# Fitting a minibinder to an Aha1-like surface

The surface this binder covers is a stretch of helices and adjoining loops, where leucines and tyrosines lie among acidic side chains and exposed backbone. It belongs to a Bacteroidota protein containing an Activator of Hsp90 ATPase homologue 1/2-like C-terminal domain. The binder is a helical protein of 76 residues. Every structure and outcome here is computed, and none is measured.

Target sequence: MVMNFSVSETFPASSQDIYNAWLDGASHSLMTGSNATAGNNVGDSFTSFDEYAWGKNLELVPNEKIVQSWRTTEFSDKEEDSIIEVLFEENGEFTKVIINHSKLPPHGNTYNQGWIDYYFEPMQDYFKLKKP

Starting binder: MSEEELREYYAVIRELHKRVLAAVAPEIKDEKLFRRVRREILRLLLEALFEEEPGFGSEEELAEYVVEAMREFIRQ

Each variant is built on the running best, initially the starting binder, and compared with it.

## Helix 2 and its neighbours on helix 1

Q: Is it true that R43K, in binder helix 2, would leave binding to the target unaffected?

A: No, predicted binding drops. Lysine rests against target D125 as arginine did, while binder H17 loses touch with target G33. Since the charge is preserved, arginine's longer reach or broad, flat tip may matter here.

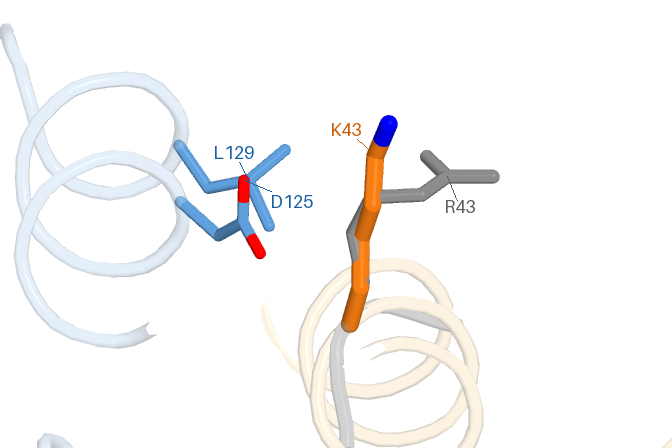
R43K beside target D125 and L129, with the old side chain gray, the new one orange and target residues blue. Throughout, dashed lines are the polar contacts of just the one model drawn; the description keeps to bonds found in a majority of the models.

Q: Could Y10P/R39L, one mutation each in helices 1 and 2, give the binder a tighter hold?

A: No, the modelled hold is looser. Binder Y10 covers target A26, S27 and L30; proline misses S27 and tends to disturb helices. Binder R39 forms salt bridges with target E121 and D125 and a hydrogen bond to the E121 backbone, whereas leucine merely leans on E121 and P122. Either mutation could contribute.

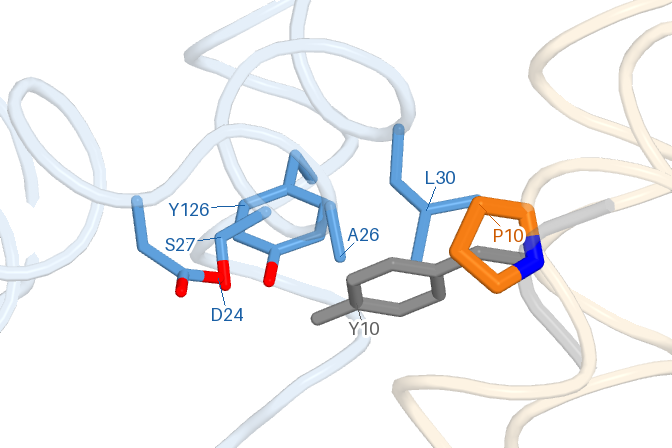
Y10P with target D24, A26, S27, L30 and Y126.

Q: True or false: with F50L in helix 2, the binder no longer binds as well as the running best.

A: True, it is predicted to bind far less well. The phenylalanine lies against target Y126, L129 and K130, but leucine only grazes L129. The smaller side chain probably cannot span this patch.

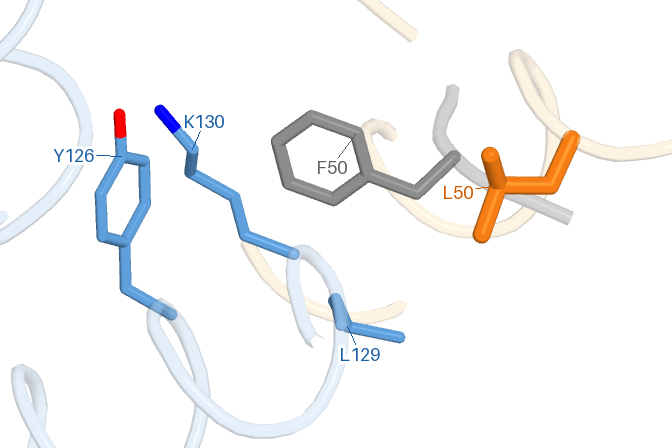
F50L with target Y126, L129 and K130.

Q: Would you tell me whether R38Q, in helix 2, binds more tightly or more loosely than the running best?

A: Far more loosely, by prediction. Binder R38 hydrogen-bonds to target S34 and the G33 backbone, and touches target F49. Glutamine keeps no lasting contact, and binder R39 loses its backbone bond to target E121. A shorter, neutral side chain seems unable to reach and secure this loop.

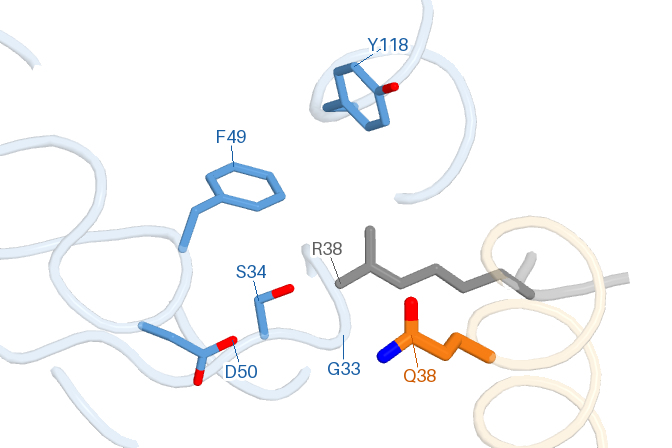
R38Q with target G33, S34, F49, D50 and Y118.

Q: So if I introduce R39Y/L42A into helix 2, does binding go down?

A: Yes, predicted binding drops sharply, and the binder cannot be placed reliably. Tyrosine cannot make R39's salt bridges to target E121 and D125, and alanine offers less bulk where L42 meets target G33. Their separate effects remain unknown.

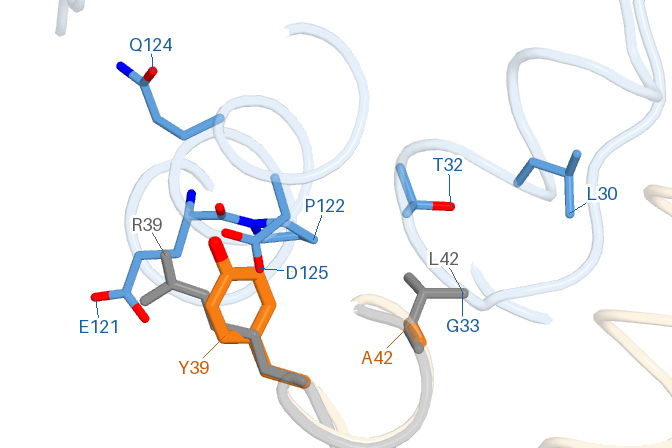
R39Y/L42A laid onto the earlier design's pose, near target L30, G33, E121 and D125.

Q: Is it true that R43E would leave binding unaffected?

A: No, computed binding falls steeply, with no dependable bound arrangement. Glutamate would put a negative charge where arginine meets target D125. Repulsion is plausible, although the lysine variant suggests that charge is only part of the requirement.

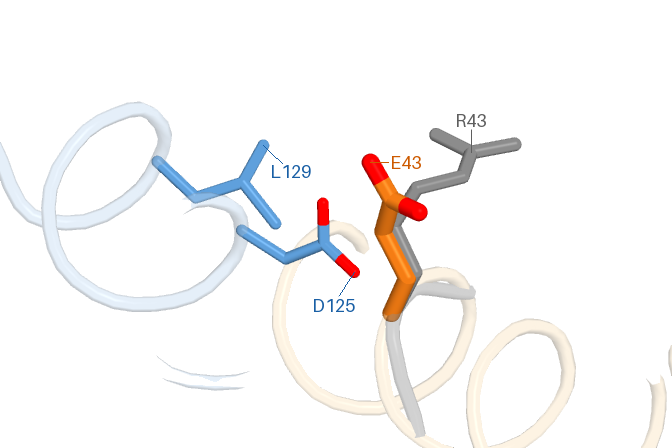
R43E laid onto the earlier design's pose, beside target D125 and L129.

Q: Could L46I, in helix 2, tighten the hold?

A: No, the predicted hold is much looser and the binder's position becomes uncertain. Binder L46 nestles against target L30 and Y126. Isoleucine is equally large and greasy but branches nearer the backbone, so shape is the likely problem.

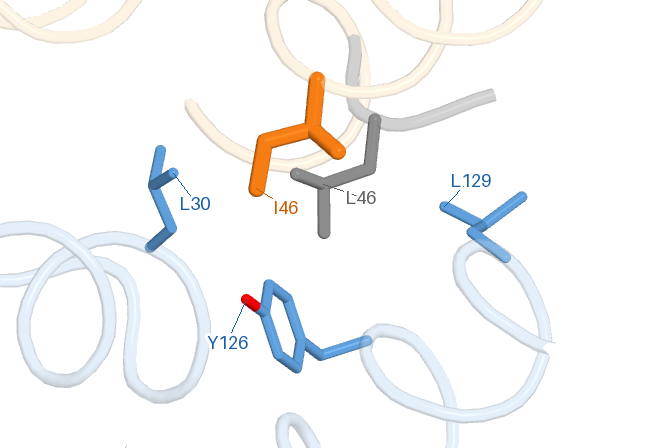
L46I with target L30, Y126 and L129.

## The edge and the hydrophobic patch

Q: True or false: with E3N, early in helix 1, the binder no longer binds as well as the running best.

A: False, it is expected to bind about as well. Binder E3 has no persistent target contact, and asparagine only brushes target S27 and K130, apparently too lightly to matter. The mutation is not kept.

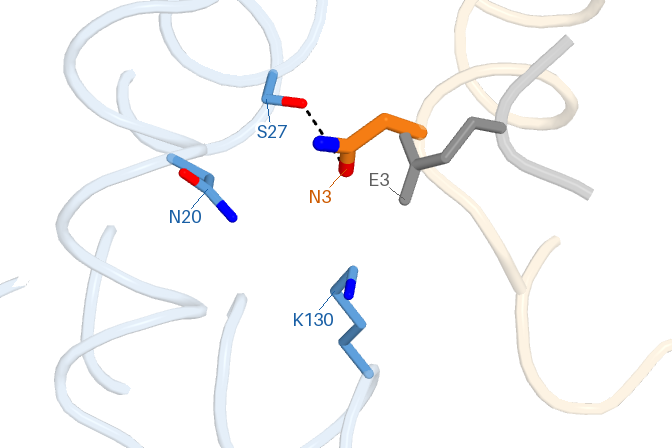
E3N with target N20, S27 and K130.

Q: Would you say that F50W binds more tightly or more loosely than the running best?

A: Much more loosely, in the prediction. Tryptophan keeps target K130 but loses Y126 and L129, and binder L46 and E47 lose their respective contacts with target L30 and L129. Taken with F50L, this suggests a site that suits phenylalanine's dimensions, with neither a smaller nor a larger substitute fitting.

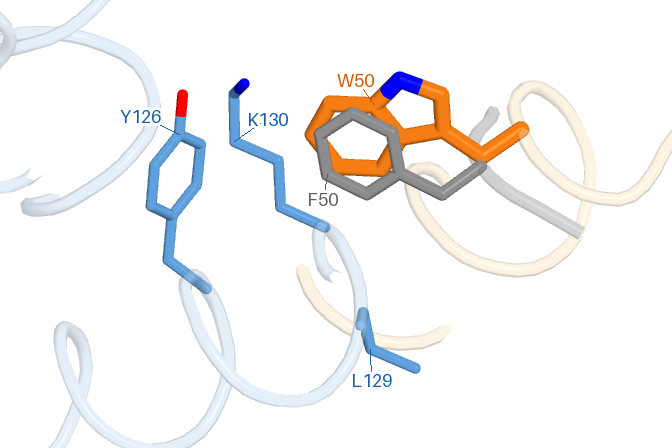
F50W with target Y126, L129 and K130.

Q: So if I introduce I13K into helix 1, does binding go down?

A: Yes, modelled binding drops heavily, and no trustworthy complex emerges. Binder I13 sits against target L30. Lysine would bring a charge to that nonpolar contact, where shedding its water is probably costly.

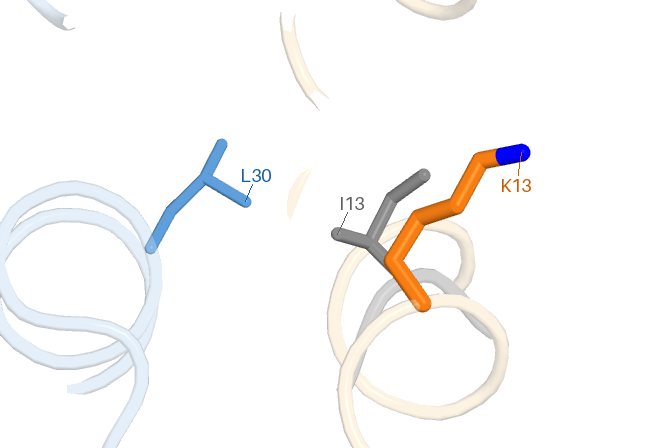
I13K beside target L30.

## The acidic patch and the binder's N-terminal region

Q: Is it true that R39L on its own would leave binding unaffected?

A: No, predicted binding drops greatly. Leucine touches only target P122, giving up the salt bridges to E121 and D125 and the backbone hydrogen bond. This isolates position 39 and suggests that its polar links matter. The contacts do not explain why Y10P/R39L suffers less.

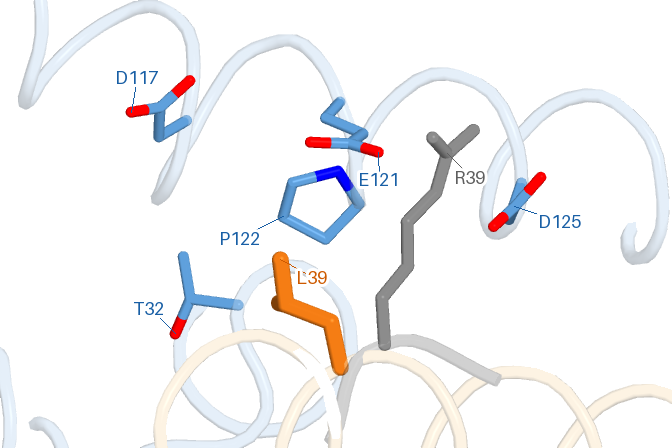
R39L with target T32, D117, E121, P122 and D125.

Q: Could L6A/H17R, both in helix 1, give a tighter hold?

A: Yes, the predicted hold is tighter, and this variant becomes the running best. Binder L6 only skims target L30, Y126 and K130, while alanine settles against target A26. Binder H17 simply touches target G33, whereas arginine donates a hydrogen bond to its backbone.

Contacts shift around them. Binder M1 and Y9 now reach target L30, and binder E3 meets target D24. Meanwhile, binder I13 leaves target L30, binder Y10 leaves target A26, and binder R7 loses its salt bridge to target D24. The smaller residue may let the helix reseat while arginine fastens it, but neither mutation can be credited alone.

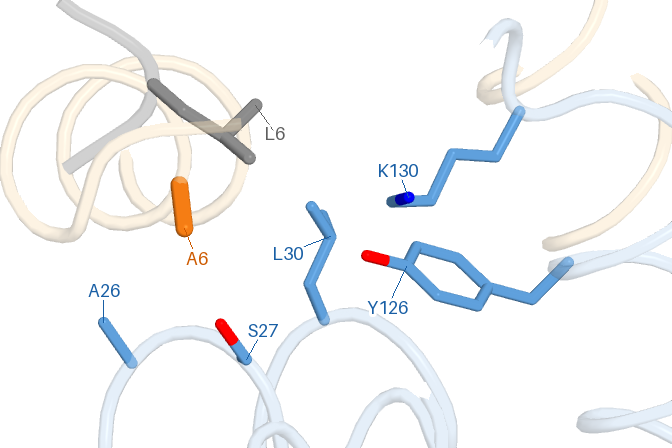
L6A with target A26, S27, L30, Y126 and K130.

Q: True or false: with M1I, at the binder's N-terminus, it no longer binds as well as the running best.

A: True, it is computed to bind less well. Methionine lies against target L30 and K130, while isoleucine makes only glancing contact with these and Y126. Binder Y10 also loses a hydrogen bond to target N35. Methionine's flexible, unbranched chain probably reaches the surface more easily.

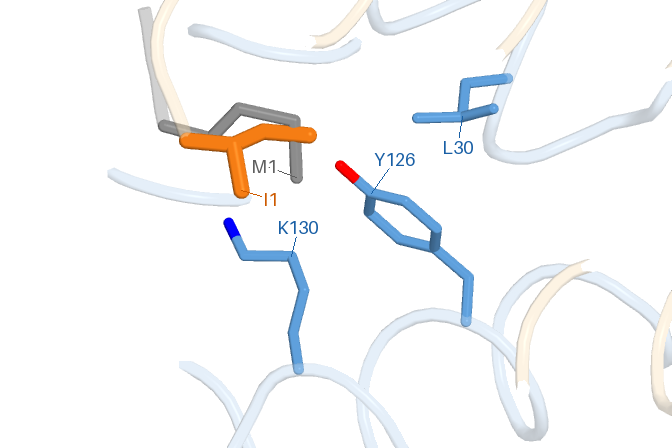
M1I with target L30, Y126 and K130.

## Along helix 2 and into helix 3

Q: Would you tell me whether R43Y binds more tightly or more loosely than the running best?

A: Far more loosely, as modelled, with no reliable placement. A rigid, neutral ring replaces the arginine beside target D125. With lysine and glutamate also faring worse, this position seems to need arginine's shape and charge together.

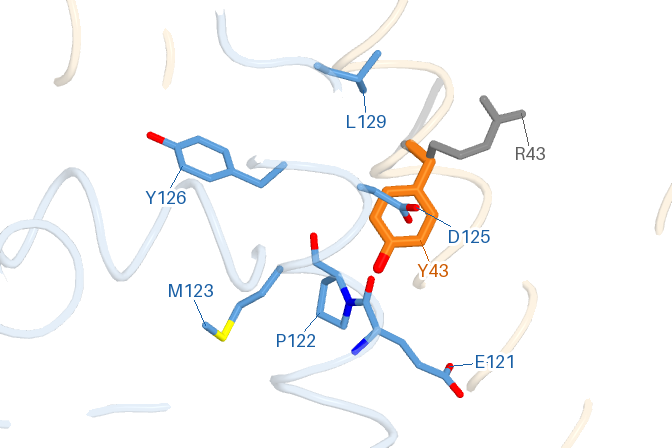
R43Y laid onto the earlier design's pose, near target E121, P122, D125, Y126 and L129.

Q: So if I introduce E47A into helix 2, does binding go down?

A: No, predicted binding holds about steady. Alanine touches target L129 as glutamate did, which suggests that the carboxylate adds little. Binder R35 gains a salt bridge to target E121 without a clear overall benefit, and the mutation is not kept.

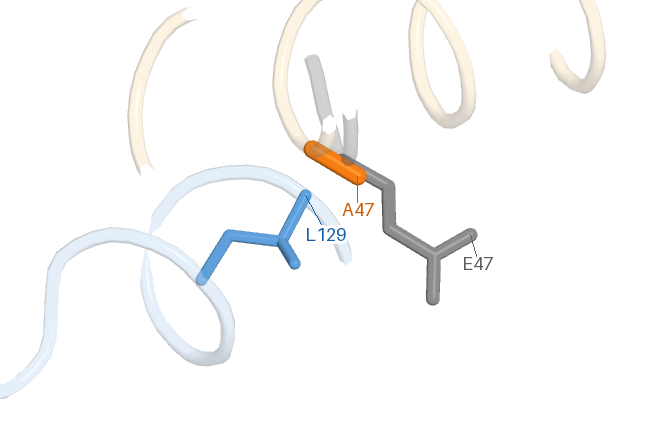
E47A beside target L129.

Q: Is it true that L42H, in helix 2, would leave binding unaffected?

A: No, predicted binding rises, and L42H joins L6A/H17R in the running best. Leucine touches only target G33; histidine keeps that contact, reaches target L30 and hydrogen-bonds to its backbone. A ring that can both pack and donate a hydrogen bond seems well suited to this exposed main chain.

Binder R38 also trades its bond to target S34 for one to the G33 backbone and a salt bridge to target D50, while binder R35 pairs with target E121. These gains may outweigh the lost contacts of binder Y10 with target G33 and binder L46 with target L30.

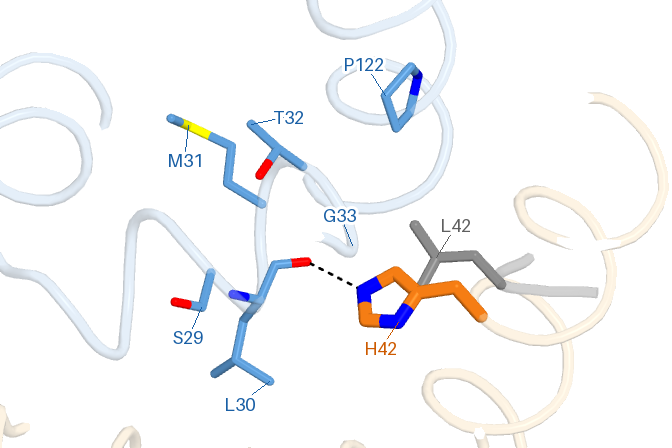
L42H with target S29, L30, M31, T32, G33 and P122.

Q: Could E64A, in helix 3, tighten the hold?

A: No, the expected hold stays similar. Neither side chain makes lasting contact with the target, which probably explains the indifference. The mutation is not kept.

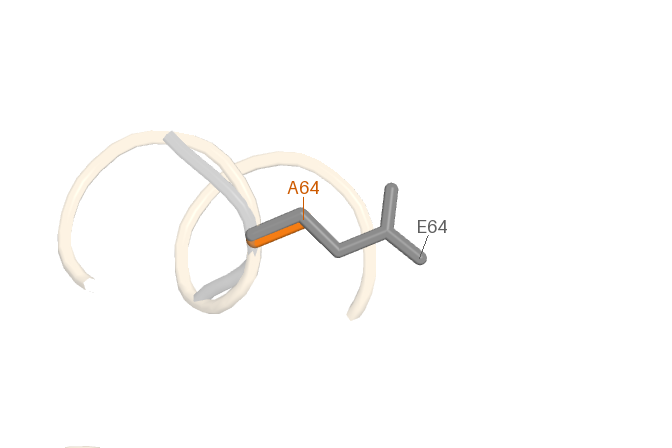
E64A, with no target residue close enough to be drawn.

## What this target wants from a binder

The overall best design carries L6A/H17R/L42H. It is predicted to bind far better than the starting binder, with a confidently modelled interface.

Final binder: MSEEEAREYYAVIRELRKRVLAAVAPEIKDEKLFRRVRREIHRLLLEALFEEEPGFGSEEELAEYVVEAMREFIRQ

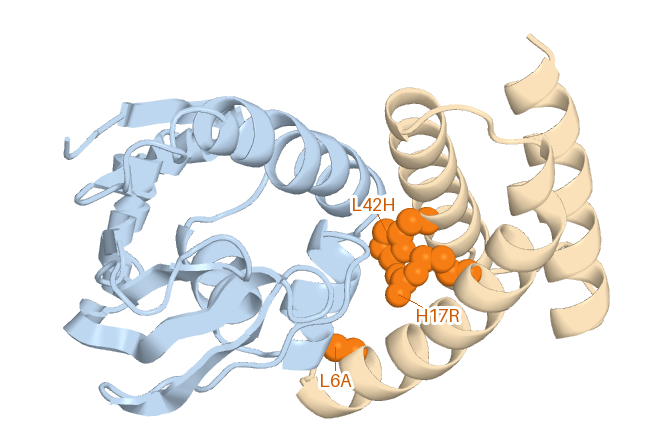
The whole final complex, with the target pale blue, the binder pale orange and side chains that differ from the start as orange spheres.

The predictions favor closely fitted hydrophobic side chains: binder L46 and F50 against target Y126 and L129, and binder M1 against target L30 and K130. Binder Y9 and Y10 also cover target L30, though neither is tested alone.

Along the target's acidic residues they favor arginine, with binder R39 pairing with E121 and D125 and binder R43 resting against D125. Binder R35 reaches target D117 and E121 but is never varied. The target backbone at L30 and G33 suits hydrogen-bond donors, supplied by binder H42, R38 and R17, the last supported only together with the small A6.

Binder positions 3, 47 and 64 tolerate the substitutions tried. The predictions argue against replacing R38, R39 or R43, putting lysine at 13, resizing F50, or using isoleucine at 1 or 46. On this surface, even a chemically similar side chain can be a poor substitute for one of the matching shape.